# Replacements in a minibinder against a cupin domain-containing protein

The binder covered a surface of its target, a cupin domain-containing protein, that was made mostly of loops. One loop presented a proline among aromatic side chains, a neighbouring loop offered a histidine, a tryptophan and a lysine, and charges of both signs lay around the edge.

Target sequence: MQKISLCDKFTQVKHPWKPVIVGELNDHAVKIVKVKGEFPWHFHENEDELFFVIKGEMVIQTRENNYHLKKDEFIIVPRGIEHRPTAEIEAQVMLLEPKTTLNTGNISNEFTHSDVQSI

Starting binder, a helical protein of 90 residues: SEREETLRKVKKLKEALIGFAYFAFEHPQDKKAIESNLKEYKERLKALLNDKNLTKKEKKKVKEKVNLMIRIAFSGIEKLIEKMDEIEVV

The two are predicted to dock like this:
Amino acid sequence: MQKISLCDKFTQVKHPWKPVIVGELNDHAVKIVKVKGEFPWHFHENEDELFFVIKGEMVIQTRENNYHLKKDEFIIVPRGIEHRPTAEIEAQVMLLEPKTTLNTGNISNEFTHSDVQSI
Amino acid sequence: SEREETLRKVKKLKEALIGFAYFAFEHPQDKKAIESNLKEYKERLKALLNDKNLTKKEKKKVKEKVNLMIRIAFSGIEKLIEKMDEIEVV
């Protein structure tokens, strides 16, 4: 087992909106991501997703409400809920979601453009 | 000022297109989300092209850059970032 420093891991994250895996817990991946600007409206059919703010602040927009998260706050976006993550100034966010979200299936592997990088 | 707010809208639209490029590249199969978000970005561009606080030259640059970013969004985020660095933002 290894201790993980999120501070150290974030020094290796170059671009916003590009999650990287920093650990695994059962069938879930622990990811980090830098967020800045606006991600598209989207939802996950089969996965809940946790957003935990490590540094800075962000807003999770939904069609009914906006949820402002600052340092040490988190929200779990349920499967099927359309949302749009935003941040005016770059924020550091930890994600927790199933590893099956990372593995797009055997048929799509030839046509997928990316795998989530582990660091 | 109204011009400062207009310039913020231009910046936010460009930042939204970066996030869109990551989404579209990772999830090309989500056609409904791609199409609905593209519709919104095009509506925001149309509003900017009618905005009194941008010059004709600025509107031309914004239109060309946004349309280029949309066209290459599926080619990879590295290429999109290169194009943003080549063109001075309004």
């Amino acid at each position: 087992m290894q201790k993980i420093s999120l501070c150290d891991k974030f020094t290796q994250v170059k671009h916003p909106w590009k999650p990287v895996i920093v650990g695994e817990l059962n069938d879930h991946a622990v990811k980090i991501v830098k967020v800045k600007g606006e991600f598209p409206w989207h939802f996950h059919e089969n996965e809940d997703e946790l957003f935990f703010v490590i540094k800075g602040e962000m807003v999770i927009q939904t069609r009914e409400n906006n949820y402002h998260l600052k340092k040490d706050e988190f929200i779990i976006v349920p499967r099927g809920i359309e949302h749009r993550p935003t941040a005016e100034i770059e924020a550091q966010v930890m994600l927790l979601e199933p590893k099956t979200t990372l593995n797009t299936g055997n048929i799509s592997n030839e046509f997928t453009h990316s795998d989530v990088q582990s660091i | 000022s109204e011009r400062e707010e207009t310039l913020r809208k231009v910046k936010k639209l460009k930042e939204a297109l970066i996030g869109f490029a990551y989404f579209a590249f990772e999830h090309p199969q989500d056609k409904k989300a791609i199409e609905s978000n593209l519709k919104e970005y095009k509506e925001r561009l149309k509003a900017l092209l009618n905005d009194k606080n941008l010059t004709k030259k600025e509107k031309k640059k914004v239109k060309e850059k946004v349309n280029l970013m949309i066209r290459i969004a599926f080619s990879g985020i590295e290429k999109l970032i290169e194009k943003m660095d080549e063109i001075e933002v309004v």

All structures, and whether each change helped or hurt binding, were computed predictions that no experiment checked.

In the starting model, binder helix 1 laid Ala16, Phe20 and Phe23 along the target's central loop, from Glu38 to His42, and set Tyr22 against target Trp17 and Lys18. Helix 2 met the central loop through Asn37, Glu40 and Arg44, while Ile81 on helix 4 touched target His15. Each trial made replacements in the parent, meaning the best design up to that point, and was compared with it.

## Helices 1 and 2 across the target loops

Trial 1 combined E15D, E26A and N37G, and the predicted effect was strongly negative. In the parent, binder Glu15 rested on target Gly37, and binder Glu26 only grazed target Ser114. Binder Asn37 lay against target Pro40 and Trp41 and hydrogen-bonded to the Trp41 backbone. Glycine has no side chain to do this and tends to loosen a helix, which made N37G a plausible cause. The variant could not be placed reliably, however, and the three effects were not separated.

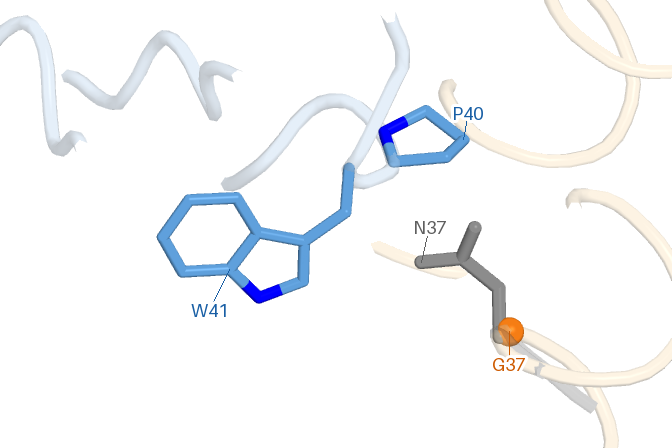
N37G is overlaid on the parent's pose beside target Pro40 and Trp41, with the old side chain gray, the new residue orange and the target's residues blue. The close-ups each come from a single predicted structure, whose polar contacts are dashed; only those that persist from model to model count as bonds in the text.

For A16P, F23Y and E26K in trial 2, the predicted effect was also strongly negative. Binder Pro16 still met target Glu38, and binder Tyr23 kept the phenylalanine's contacts with target Phe39, Pro40 and His42, while Lys26 found no lasting partner. The binder shifted, and its Phe25 left target His113. Proline lacks the backbone amide hydrogen that a helix needs, so it may have distorted helix 1, though it was not tested alone.

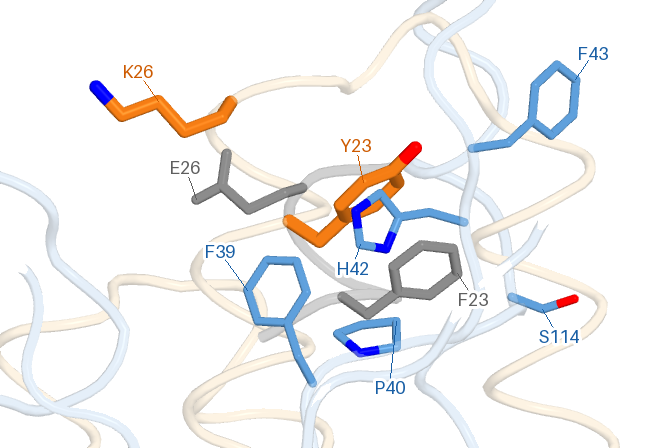
F23Y and E26K are shown with target Phe39, Pro40, His42 and Ser114.

Trial 3 introduced E15S, A16F and Y22F on helix 1, with a large negative predicted effect. Binder Ser15 traded the contact with target Gly37 for a hydrogen bond to the target's Glu38 backbone. Binder Phe16 reached target Pro40 as well as Glu38, and Phe22 stayed on target Trp17 and Lys18. Yet the binder moved, separating its Asn37 from target Trp41 and its Phe25 from target His113. A bulky ring in place of alanine may have displaced the surrounding contacts.

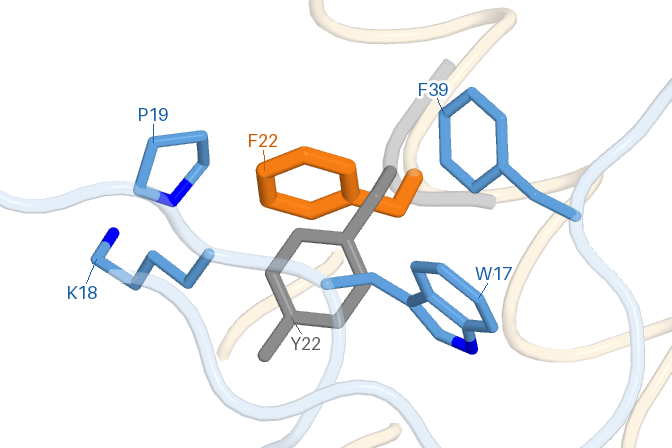
Y22F is shown near target Trp17, Lys18, Pro19 and Phe39, with the parent overlaid on the new pose.

The predicted effect of Y22M, F25H and R44D in trial 4 was strongly negative. Binder Met22 retained the tyrosine's partners, but His25 only brushed target Phe111, His113 and Ser114. Binder Arg44 had formed a salt bridge with target Glu38, whereas the short, acidic Asp44 held no contact. In the shifted pose, binder Met84 reached target His15 and binder Ala16 left target Glu38. Losing the salt bridge or the aromatic surface could each have contributed.

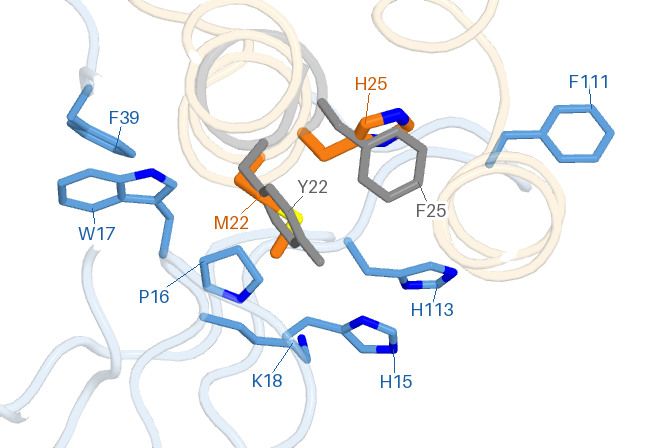
Y22M and F25H appear with target residues including Trp17, Lys18, Phe111 and His113.

In trial 5, F25L, N37R and E40D together had a strongly negative predicted effect. They altered the binder's ring against target His113, its hydrogen-bonding group at target Trp41 and the acid paired with target Arg84. No dependable pose emerged, so the contacts of the new side chains were unknown.

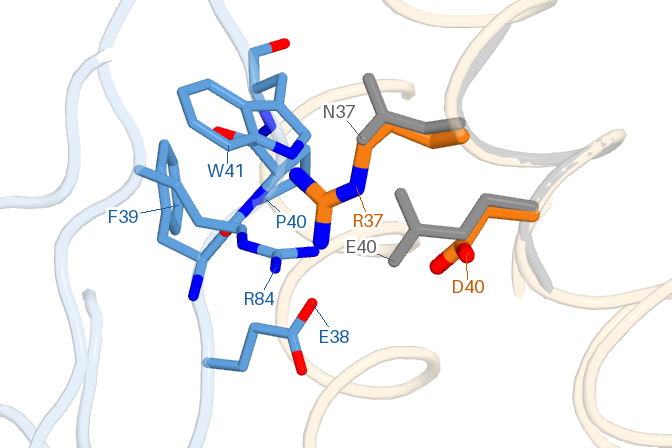
N37R and E40D are overlaid on the parent's pose near target Glu38, Pro40, Trp41 and Arg84.

## The central loop around target Pro40

Trial 6 made the single replacement F23K, whose predicted effect was strongly negative. The lysine lay against target Phe39, Pro40 and His42, just as the phenylalanine had. Elsewhere, binder Asn37 lost its packing against target Trp41, and binder Lys11 came near the like charge of target Lys36. This largely nonpolar patch probably suited a flat, uncharged ring better than a flexible, charged chain, even though both reached the same neighbours.

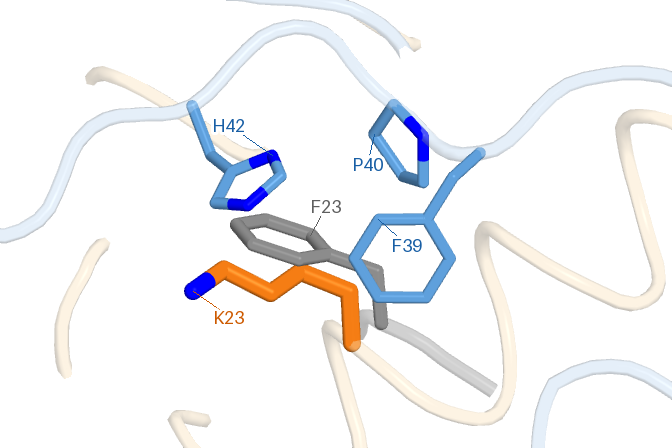
F23K is shown against target Phe39, Pro40 and His42.

F20D, alone in trial 7, gave a large negative predicted effect. Binder Phe20 had covered target Pro40, which the aspartate scarcely reached, and binder Phe25 also came away from target His113. Aromatic rings stack well on proline, so the likely cost was exchanging that surface for a short acid that prefers water.

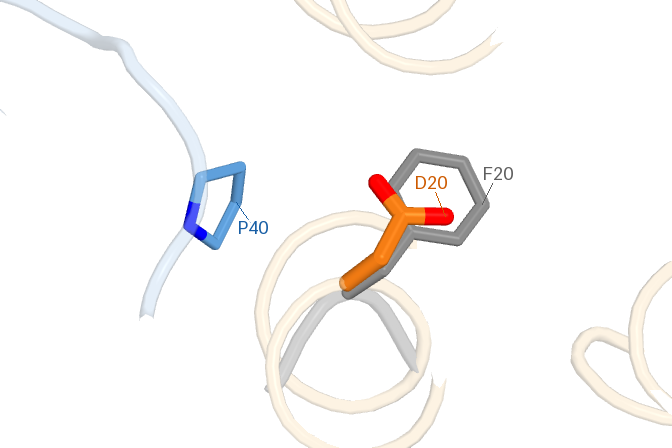
F20D is shown beside target Pro40.

With N37R by itself in trial 8, the predicted effect was strongly negative. The parent's compact asparagine had fitted against target Pro40 and Trp41 while bonding to the backbone, and with arginine the binder had no well-defined placement. The long, charged side chain presumably could not reproduce that close fit. This replacement could have been enough to account for trial 5.

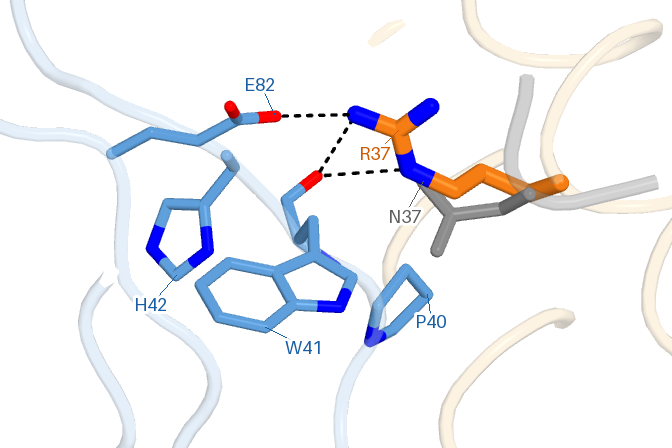
N37R appears with the target's Pro40, Trp41, His42 and Glu82.

Trial 9 brought together Y22N, F23M and E40Y, and its predicted effect was strongly negative. Helix 1 gave up the rings that had met target Trp17 and Phe39, and helix 2 gave up the acid that had paired with target Arg84. The complex could not be modelled with confidence, leaving each replacement's share unresolved.

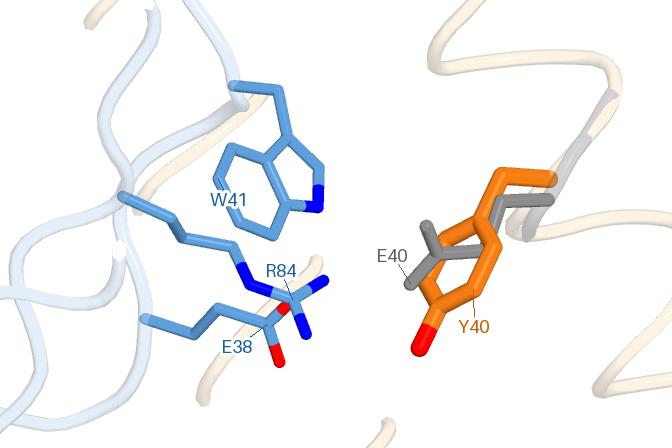
E40Y is overlaid on the parent's pose near target Glu38, Trp41 and Arg84.

## The flanks at target Lys36 and Lys18

Trial 10 made the replacement K11E on helix 1, and the predicted effect was positive. Neither the lysine nor the glutamate held a contact with the target. However, binder Glu15, one helical turn away, gained a salt bridge with target Lys36, and binder Tyr22 extended its contacts to target Pro19 and Phe39. Reversing the charge probably made this end of the helix more welcoming to target Lys36, since charges act without touching. K11E was carried forward into the new parent.

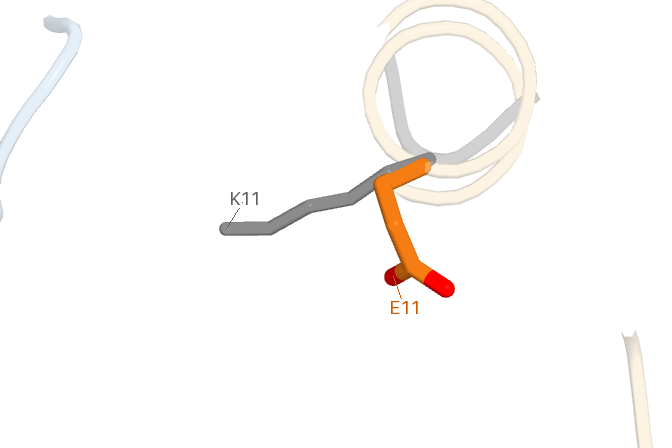
K11E is shown on the binder, with no target residue near enough to be drawn.

F23Y, F25Q and E78S had a negative predicted effect in trial 11. Binder Tyr23 kept the contacts on the central loop, but Gln25 only skimmed target Phe111, where the phenylalanine had lain on target His113. On helix 4, Glu78 had touched target His15 and formed a salt bridge with target Lys18, and serine did neither. The binder shifted, and its Tyr22 lost the newly gained contacts. Any of these losses, or the added hydroxyl at position 23, might have mattered.

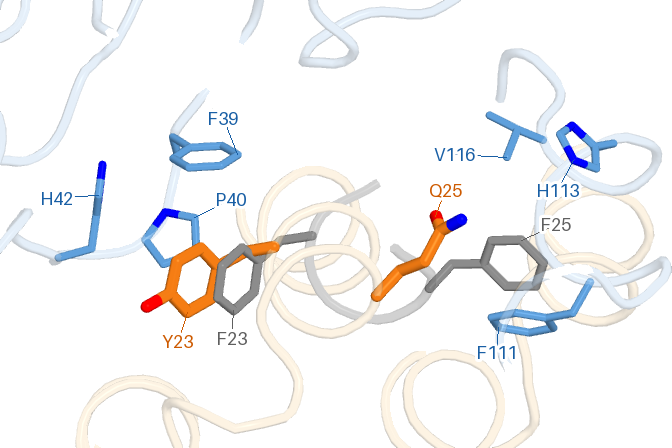
F23Y and F25Q are shown with target Phe39, Pro40, His42, Phe111 and His113.

Trial 12 combined K12R, F23H and E78Q, for a roughly neutral predicted effect. Binder Arg12 lost the lysine's salt bridge with target Glu88, His23 met target Phe39 and Pro40 but not His42, and Gln78 only grazed target Lys18. As the pose shifted, binder Ile81 left target His15, while binder Glu82 took up both His15 and the salt bridge with Lys18. That substitute acid, and the retention of a flat ring at position 23, may have limited the cost. The parent was kept.

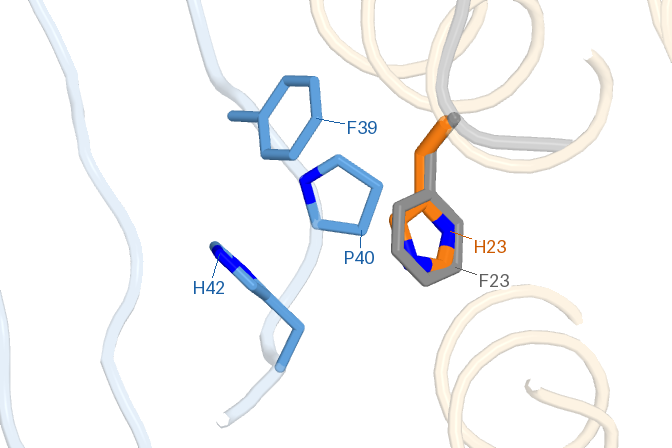
F23H appears beside target Phe39, Pro40 and His42.

In trial 13, the predicted effect of E15D, Q29E and D85S was positive. Binder Asp15 preserved the salt bridge with target Lys36 and the contact with target Gly37 using a shorter side chain. In a binder loop, Glu29 lost the glutamine's faint contacts with target Asn106 and Ile107, and position 85 on helix 4 had no lasting contact before or after. The pose shifted so that binder Glu82 engaged target His15 and Lys18, while binder Glu78 left His15 and binder Tyr22 left target Pro19 and Phe39. The added salt bridge may have helped, but no single replacement could be credited. All three were carried forward, including E15D, which had fared differently in other company in trial 1.

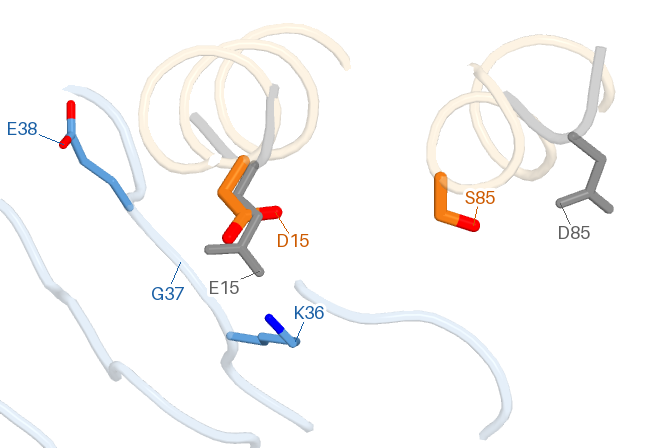
E15D and D85S are shown with target Lys36, Gly37 and Glu38.

E82N, in trial 14, had essentially no predicted effect. The asparagine stayed against target His15 but lost the salt bridge with target Lys18, and binder Tyr22 gained a contact with target Pro16. Binder Glu78 still paired with that lysine, which suggested that a second acid was dispensable. The replacement was not retained.

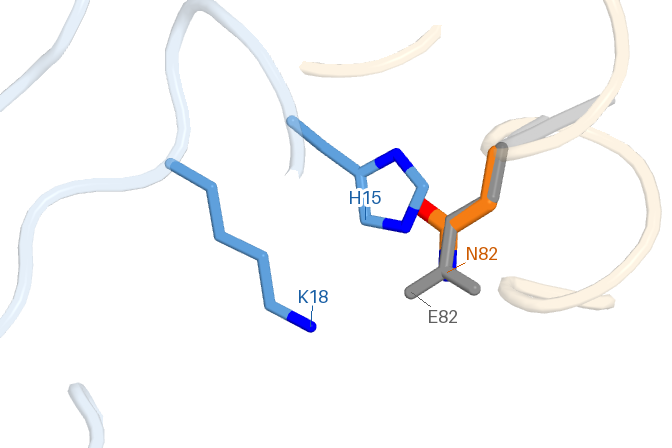
E82N is shown next to target His15 and Lys18.

## The margins near target Glu38 and His113

Trial 15 changed helix 2 with Y41M, and the predicted effect was strongly negative. Binder Tyr41 had made only glancing contact with target Glu38 and Pro40, and methionine held none. The binder shifted, its Glu82 lost target His15 and Lys18, and its Ile81 moved onto His15. The tyrosine's direct contacts did not explain so large a change; its ring may have supported the binder's own helices.

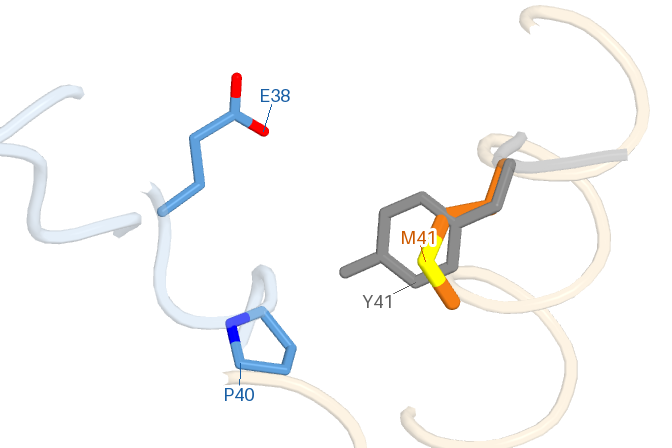
Y41M appears near target Glu38 and Pro40.

A16V, E26V and E78Q produced a large negative predicted effect in trial 16. In a shifted pose, binder Val16 still touched target Glu38, and Val26 exchanged a faint contact with target Asp115 for faint ones with target Ile107 and His113. Binder Gln78 lay on target His113 instead of pairing with target Lys18. Because E78Q had been part of a neutral combination, the branched valine at position 16, bulkier and less suited to a helix than alanine, was a reasonable but unproven suspect.

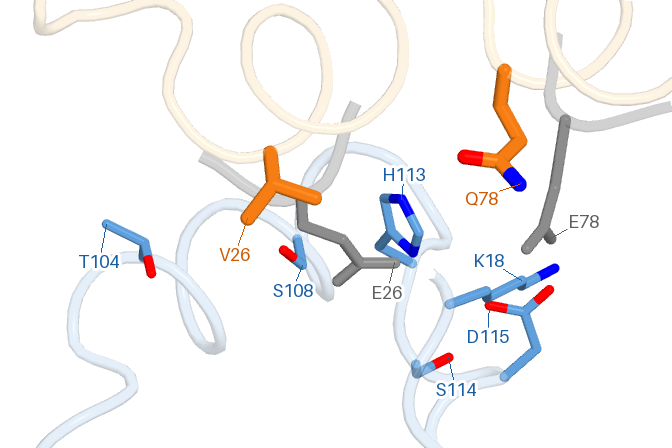
E26V and E78Q are shown with target residues including Lys18, His113 and Asp115.

For trial 17, with F25M, E40F and E82G, the predicted effect was strongly negative. Binder Phe25 had no persistent contact in this parent, whereas Met25 made a backbone hydrogen bond to target Thr104 and lay against target Ile107, Ser108 and Phe111. Binder Phe40 and Gly82 held no contacts, so their predecessors' salt bridges with target Arg84 and Lys18 were gone, as was the touch on target His15. The binder took a different pose altogether, and its new contacts apparently did not make up for the old arrangement.

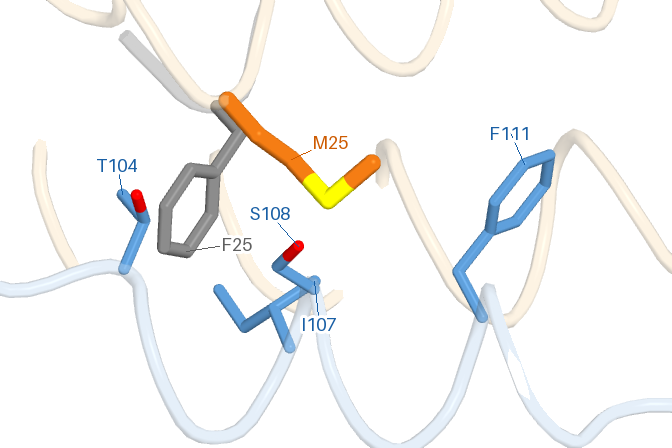
F25M is shown near target Thr104, Ile107, Ser108 and Phe111, with the parent overlaid on the new pose.

## The interface as a whole

The best design came from trial 13 and carried K11E, E15D, Q29E and D85S. Relative to the start, their combined predicted effect was strongly positive, and the interface was modelled with confidence.

Final binder: SEREETLRKVEKLKDALIGFAYFAFEHPEDKKAIESNLKEYKERLKALLNDKNLTKKEKKKVKEKVNLMIRIAFSGIEKLIEKMSEIEVV

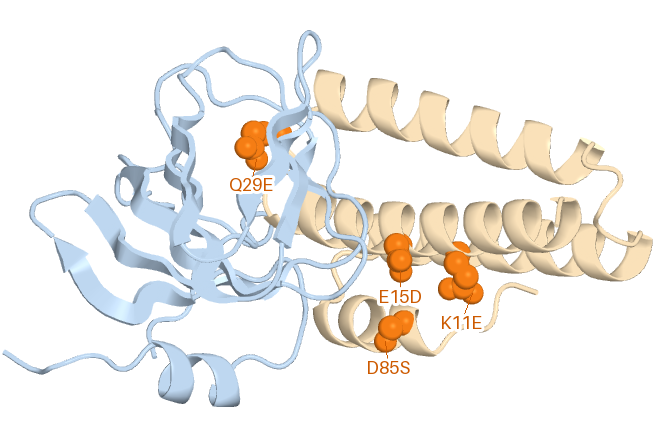
The final complex is shown with the target pale blue, the binder pale orange and the side chains of K11E, E15D, Q29E and D85S as orange spheres.

The predictions favored a binder that surrounded target Pro40 with uncharged rings at positions 20 and 23 and a compact Asn37 bonded to the backbone of target Trp41. They also favored keeping binder Tyr41, despite its sparse contacts. Evidence from combined replacements pointed less firmly to a small alanine at position 16 and a tyrosine at position 22 against target Trp17 and Lys18.

Around that centre, the favored design matched the target's charges. It had acids at binder positions 11 and 15 on the side facing target Lys36, and an acid on helix 4 for target Lys18, where one appeared sufficient. Binder Lys12, Glu40 and Arg44 paired with target Glu88, Arg84 and Glu38, respectively, although none was tested alone. The predictions argued most clearly against charged side chains at binder positions 20, 23 and 37 and against removing the ring at 41, and more tentatively against proline or added bulk at 16.